# Tuning a minibinder against an SH3 domain-containing protein

The target is an SH3 domain-containing protein from Betaproteobacteria.

Target sequence: MKKVSILLLAMFFTYPVFAKEFKTGTYFVKETALEERLAPNPKGKVTNRIYRQQKVDVLEVKGNWGRVSKYYDGEVEGEKGQVARWVLIKGLSTTRPSDLAQPTIKSDPRILKDAIPKVGENGLNENDIKILYKGATKFLNSGQCANVEYADKSVSKPNTYFVNCGGPNIFFTPSDL

Starting binder: MTPEEEARQRRRERLRESIALATAMIAADPNLPEEDGRREFFRAIGGRLGGNDPFDYFAVVLRLSRRRLARLDQ

Predicted starting complex, target first:
């Protein structure tokens, strides 16, 4: 191989803004949500999601896809052989993206630190955060709760939210507000 | 690496493992078969979660662990 060819390749790689070569390394999710798939292609089964500002390590690159997990036994996913979690690298950034705008919410010392999600966490939007705050406030003001320890959108129940005050989750929908 | 940096790295790794575990537990891709052992395991420990749905519980664990990890990186 001639030295000129190596130099041209080096020059090509010194302009990352103009190059589409993806590399292993530390990244942040820049999209609101990014699907994790069991294969490095669009037909790969989606098993998980990662969310904006989440720090991830890309361990392997195949085309436009980055592996973000160790390989593991695919049987737990209903698959044969070894699998891993893959994401589109273009949904990642080498710099931490800026915070999403957060709604103005009145401070309430009865709501514990980190109890309410922020916009962008687990794909929640501003309306979700407002619904959670209204629910927390409702149960505090009614006396059903002394403190809100956490609140979130249900994974299991569609269009349903919950507040936890030390006992079982208190489920509600936006129409209950 | 200093001992402080090593301890911080070990905590970071434990948080990443908690995130991976909670993700697997709530992966809770809703298309996973009901016979999936993760779902049966969640049902078995549900009473130990104070009657809470284990999928919702581990979603909270996932969120809080991610927030703690982000604070370690600041």
């Amino acid at each position: 191989m001639k030295k000129v060819s190596i130099l041209l390749l080096a020059m090509f790689f010194t302009y990352p803004v103009f190059a589409k070569e993806f590399k292993t390394g530390t990244y942040f999710v820049k999209e609101t949500a990014l699907e994790e798939r069991l294969a490095p292609n669009p037909k790969g089964k989606v098993t998980n999601r990662i969310y904006r500002q989440q720090k991830v390590d890309v361990l392997e690159v195949k085309g436009n896809w980055g592996r973000v997990s160790k390989y593991y036994d695919g049987e737990v996913e209903g698959e044969k052989g070894q699998v891993a979690r893959w994401v589109l690298i273009k949904g990642l950034s080498t710099t931490r993206p800026s915070d999403l705008a957060q709604p103005t919410i009145k401070s309430d010392p009865r709501i514990l630190k980190d109890a309410i999600p922020k916009v962008g966490e687990n794909g929640l939007n501003e309306n979700d955060i407002k619904i959670l705050y209204k629910g927390a406030t409702k149960f505090l003001n009614s006396g059903q709760c002394a403190n809100v320890e956490y609140a979130d959108k249900s994974v299991s129940k569609p269009n349903t939210y919950f507040v936890n005050c030390g006992g079982p989750n208190i489920f509600f929908t936006p129409s209950d507000l | 690496m200093t001992p402080e940096e090593e301890a911080r790295q070990r905590r970071r790794e434990r948080l990443r493992e908690s995130i991976a575990l909670a993700t697997a537990m709530i992966a809770a891709d809703p298309n996973l078969p009901e016979e999936d052992g993760r779902r049966e395991f969640f049902r078995a420990i549900g009473g130990r979660l104070g009657g809470n749905d284990p999928f919702d519980y581990f979603a909270v664990v996932l969120r809080l662990s991610r927030r703690r990890l982000a604070r370690l990186d600041q």

Every structure and effect described here is predicted, and none rests on a binding measurement.

## Trial 1: G50L, A59K, R63N

With the starting design as the baseline, G50L, A59K and R63N sharply lower predicted affinity, leaving no reliable pose. Binder G50 and A59 only graze the target, but R63, on helix 3, hydrogen-bonds to the backbone of target D114, A115 and A151 and forms a salt bridge with D152. Short, neutral asparagine probably cannot replace this network.

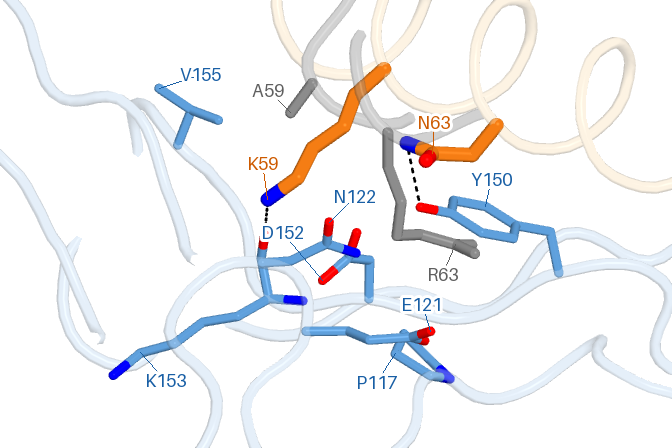
R63N and A59K near target E121, N122 and D152, with old side chains gray, new ones orange and target residues blue. Throughout, dashed lines are the polar contacts of just the one model drawn; a bond that most other predictions lack is treated as absent in the text.

## Trial 2: F55W, R63N, R71Q

The predicted affinity conferred by F55W, R63N and R71Q trails far behind the starting design's. Again the binder cannot be placed with confidence. The shared R63N is the natural suspect, although helix 3 also gains bulk near target V155 and gives up R71's salt bridge to target D114.

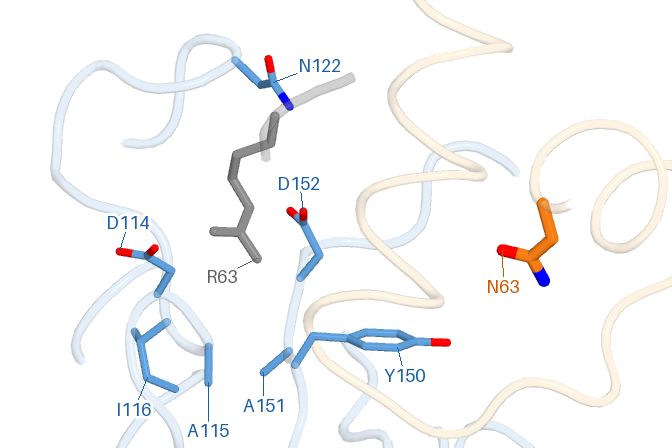
R63N, laid onto the earlier pose, near target D114, A115, A151 and D152.

## Trial 3: R67A, D73E

For the R67A, D73E variant, we'd expect weaker binding than the starting design's, and the pose is uncertain. Binder R67 pairs with target D114 and E121 and hydrogen-bonds to the I116 backbone, none of which alanine's methyl group can do. D73E keeps its charge but lengthens the binder's partner for target K55.

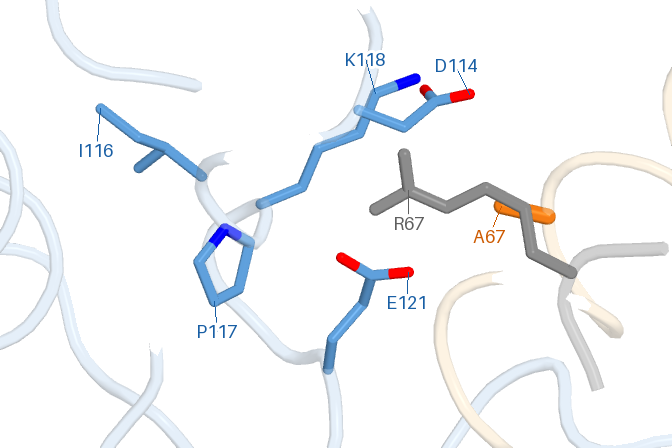
R67A near target D114, I116 and E121.

## Trial 4: A7E, L15F

Upon mutation to A7E and L15F, the modelled complex forms much more readily. Both lie in helix 1. Position 7 makes no lasting target contact either way, but F15 packs against target Y150, where leucine had no stable contact. The pose shifts, bringing binder R8 against target G166 and R11 into a backbone hydrogen bond with target G167, while binder R38 loses its salt bridge to target E77.

Aromatic packing plausibly draws helix 1 into the interface, though neither mutation is tested alone. Both are carried forward.

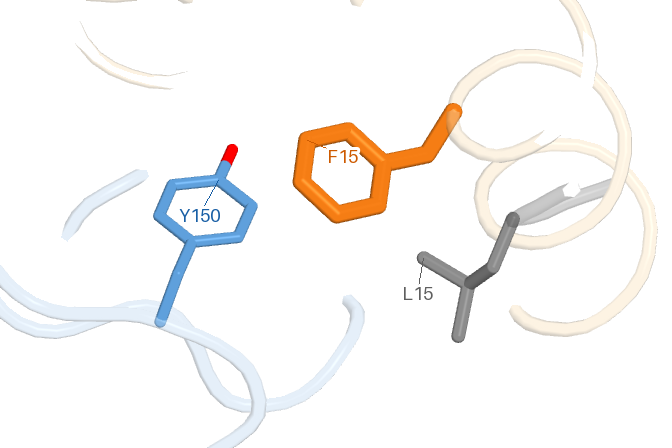
L15F beside target Y150, with the old binder laid onto the new pose.

## Trial 5: E35D, R71E

Relative to the best design so far, E35D and R71E greatly lower predicted affinity. The shorter D35, in helix 2, loses the salt bridge to target R85, and E71 puts a negative charge where arginine paired with target D114. The pose shifts and, despite new helix 3 contacts, binder R8 and R11 release target G166 and G167.

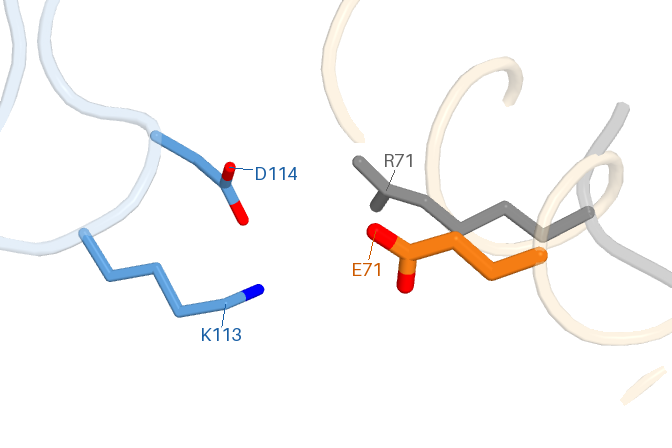
R71E near target K113 and D114.

## Trial 6: P30N, F55L

The computed affinity with P30N and F55L falls well short of the best design so far. Binder loop residue P30 only brushes target K55 and D57, and asparagine makes no lasting contact. Binder L55 packs against target V155, but the pose moves and R8 and R11 again disengage. Losing proline's rigidity may contribute.

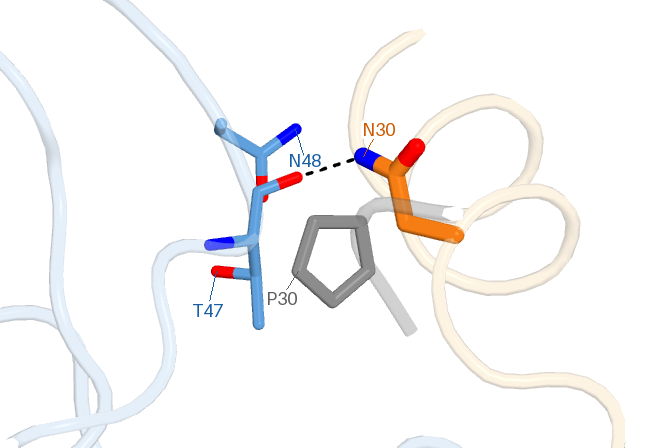
P30N near target T47 and N48, with the old binder laid onto the new pose.

## Trial 7: N52F, Y57W

With N52F and Y57W, we'd expect weaker binding than for the best design so far. Binder loop residue N52 hydrogen-bonds to target Y150 and the N169 backbone, whereas phenylalanine keeps only the packing against N169. Binder W57, like the tyrosine it replaces, scarcely reaches target Y150. The added bulk appears to buy nothing.

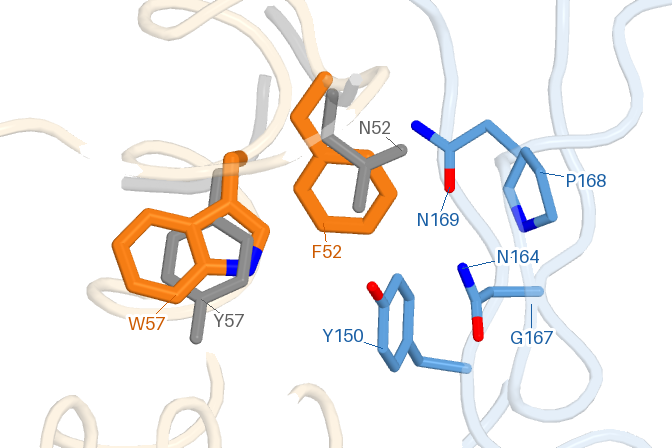
N52F and Y57W near target Y150, P168 and N169.

## Trial 8: D56N, L64H, R71Q

Upon introducing D56N, L64H and R71Q, the predicted complex forms far less readily and has no dependable pose. Binder D56 hydrogen-bonds to target S154 and the V155 backbone, and its neutral counterpart may be a poorer acceptor. The other mutations alter two helix 3 contacts with target D114, so the cause remains open.

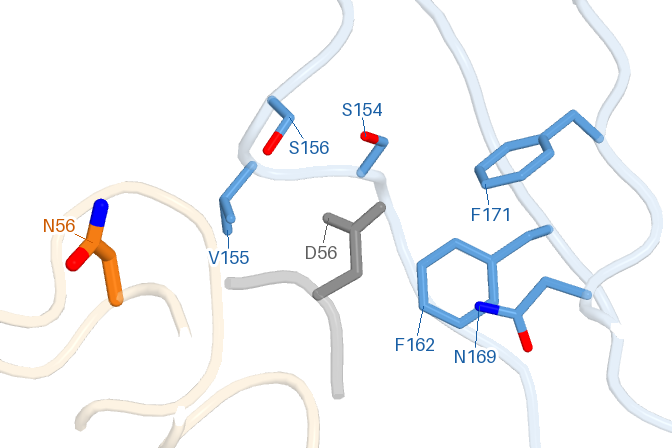
D56N, laid onto the earlier pose, near target S154, V155 and F162.

## Trial 9: D56E, R63F

Against the best design so far, D56E and R63F steeply lower predicted affinity, and no convincing pose emerges. Glutamate keeps binder position 56 charged but may overshoot target S154. Phenylalanine at 63 can neither donate hydrogen bonds to the target backbone nor pair with target D152.

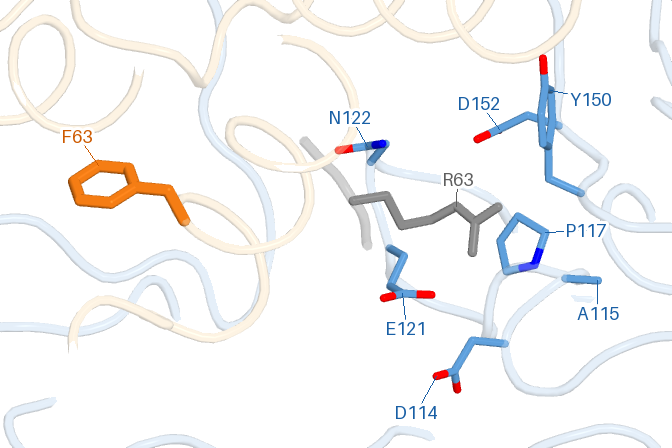
R63F, laid onto the earlier pose, near target D114, A115 and D152.

## Trial 10: P33L, R71N

The predicted affinity conferred by P33L and R71N roughly equals that of the best design so far. The binder loses P33's packing against target R85 and R71's salt bridge to target D114, along with the nearby like charge of target K113. Contacts rearrange elsewhere, with binder E34 and E35 finding new hydrogen bonds. The R71 salt bridge thus seems dispensable here, but neither mutation is kept.

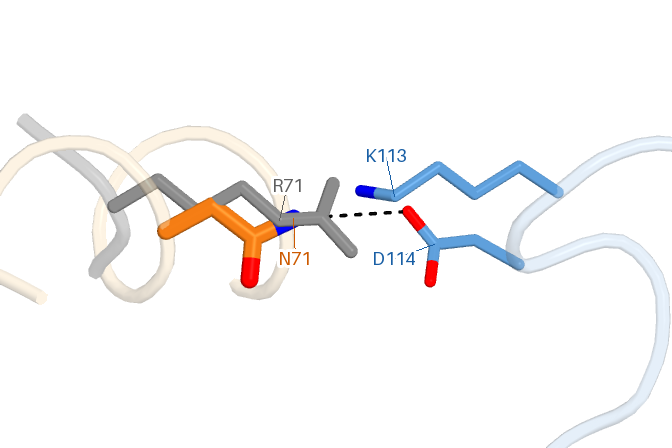
R71N near target K113 and D114.

## Trial 11: R12H, D56N, R63K

For R12H, D56N and R63K together, we'd expect much weaker binding than for the best design so far, and the pose is unresolved. Histidine is a poor substitute in binder R12's salt bridge with target E149, and D56 again loses its charge. Lysine keeps position 63 positive but lacks arginine's broad array of hydrogen-bond donors.

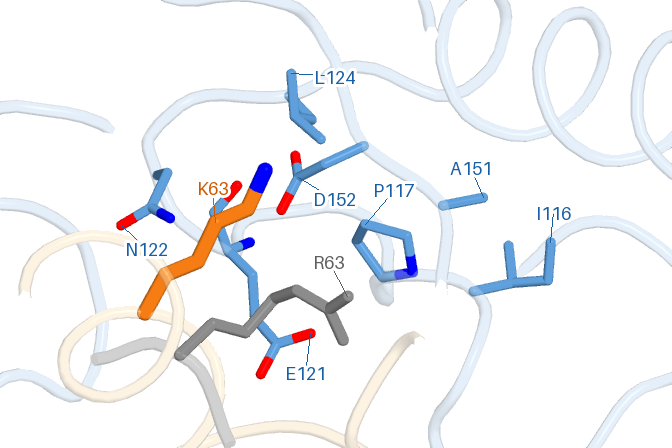
R63K, laid onto the earlier pose, near target E121, A151 and D152.

## Trial 12: F15P, F55L, A59K

With F15P, F55L and A59K, the modelled complex forms much less readily. Binder K59 gains a salt bridge to target D152, and L55 packs against target V155. However, P15 loses the contact with target Y150, the pose shifts, and binder R8 and R11 let go. Proline tends to break helices, so disruption of helix 1 may outweigh the new contacts.

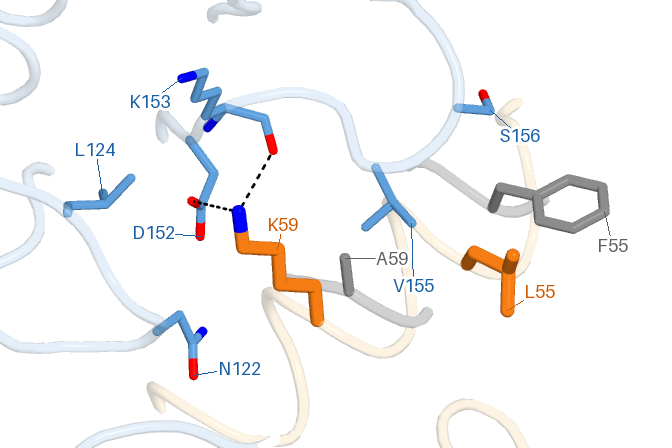
A59K and F55L near target N122, D152 and V155.

## Trial 13: G37A, G50F, N52L

Taking the best design so far as the baseline, G37A, G50F and N52L raise predicted affinity. Binder L52 trades asparagine's hydrogen bonds for nonpolar packing against target P168, so those bonds seem inessential. Binder R8 and D56 gain hydrogen bonds to the backbone of target C165 and S156, respectively, while binder E35 loses its salt bridge.

Neither A37 nor F50 holds a target contact, though replacing glycines may stiffen the binder. The credit cannot be divided, and all three are carried forward.

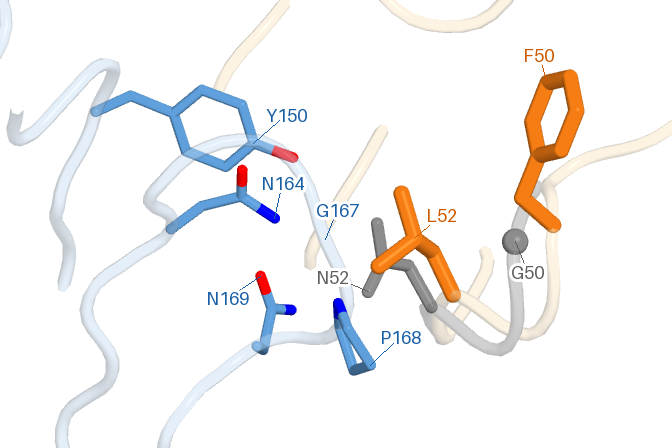
N52L and G50F near target G167, P168 and N169.

## Trial 14: A59E, R67M, D73E

The computed affinity with A59E, R67M and D73E lags far behind the best design so far, with no trustworthy pose. Methionine is long but uncharged, so it cannot reproduce binder R67's salt bridges to target D114 and E121. A59E adds an acid near target D152, and D73E again alters the partner of target K55.

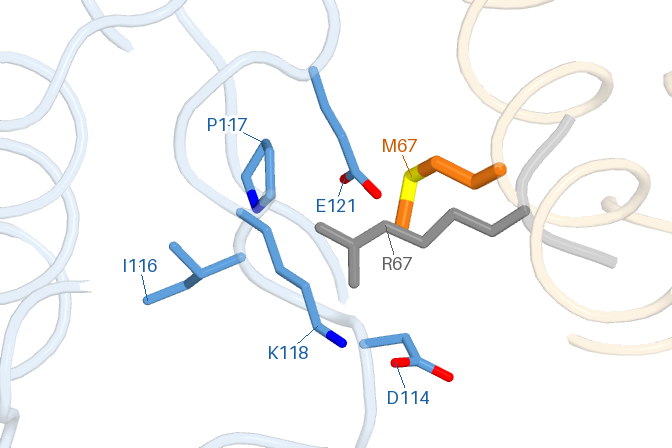
R67M near target D114, K118 and E121.

## Trial 15: P33G, Y57I, R71K

For the P33G, Y57I, R71K variant, we'd expect far weaker binding than for the best design so far. Binder I57 packs against target Y150, but G33 loses the contact with target R85, and K71 stays near target K113 without pairing with D114. Binder R8 also loses its bond to target C165. Similar losses at 33 and 71 are tolerated in trial 10, so the contacts do not fully explain this drop.

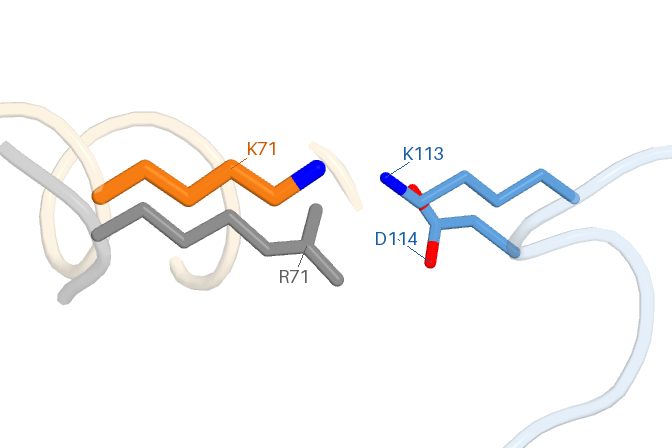
R71K near target K113 and D114.

## Trial 16: R66V, D73E

Upon mutation to R66V and D73E, the predicted complex forms far less readily and lacks a clear pose. Binder R66 packs against target Q54, which short, helix-disfavoring valine may not reach. Yet every variant carrying D73E fares poorly, so either mutation could be responsible.

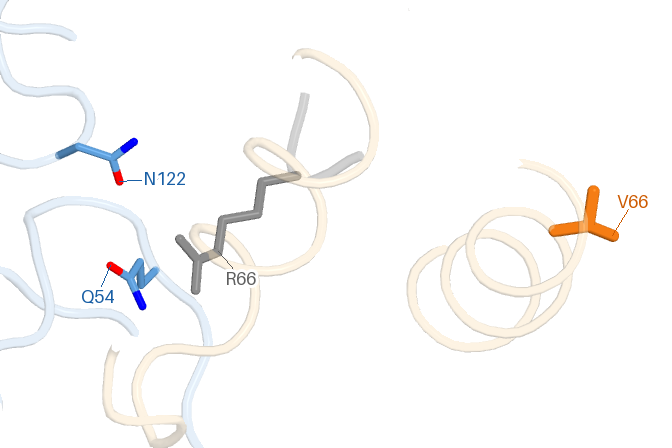
R66V, laid onto the earlier pose, near target Q54 and N122.

## Trial 17: R12A, D53E, A59E

Compared with the best design so far, R12A, D53E and A59E strongly lower predicted affinity and leave the pose in doubt. R12A removes the salt bridge to target E149, D53E lengthens a loop side chain that hydrogen-bonds to target S156, and A59E risks repulsion from target D152. Any of these could contribute.

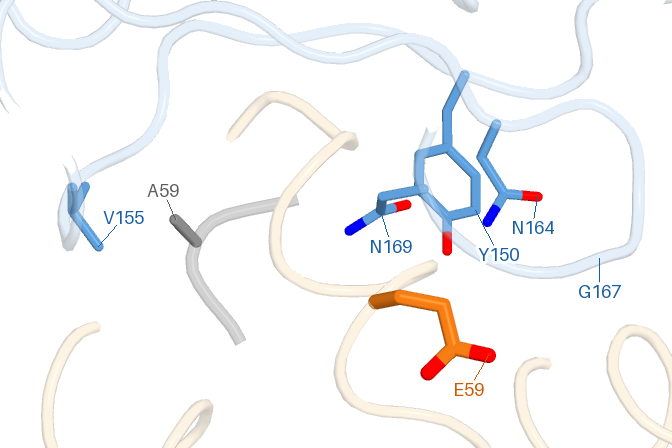
A59E, laid onto the earlier pose, with target Y150, V155 and N169.

## What the target wants from a binder

The best design overall, from trial 13, carries A7E, L15F, G37A, G50F and N52L. It has a confidently modelled interface and is predicted to bind much more strongly than the starting design.

Final binder: MTPEEEERQRRRERFRESIALATAMIAADPNLPEEDARREFFRAIGGRLFGLDPFDYFAVVLRLSRRRLARLDQ

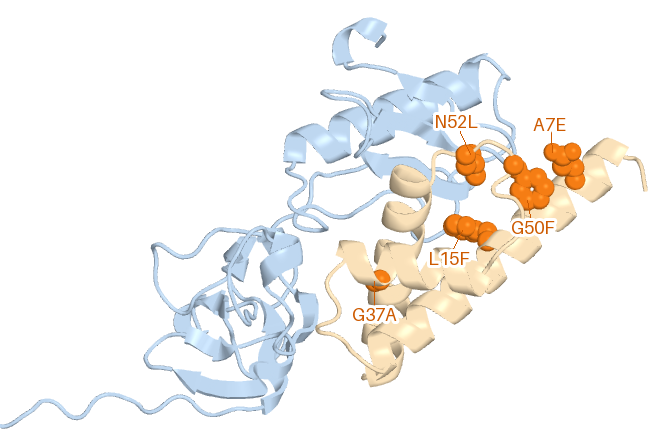
The final complex, with the target pale blue, the binder pale orange and mutated side chains as orange spheres.

The predictions favor a binder anchored by helix 3. Arginines at 63 and 67 supply both charge and backbone hydrogen bonds around target D114, E121 and D152, and a short acid at 56 engages target S154 through S156. Helix 1 adds a second patch, with aromatic F15 against target Y150, R12 paired with target E149, and R8 and R11 bonding to the target's C165–G167 loop. Between these patches, nonpolar L52 suits target P168.

The predictions also favor retaining binder R66 and D73 and keeping position 59 small, while position 71 can tolerate asparagine. They argue against proline in helix 1, added acids near target D114 or D152, and even conservative swaps at 56 and 63. Because mutations always come in groups, these preferences are inferences, and new contacts seem of little use when helix 1 loses its hold.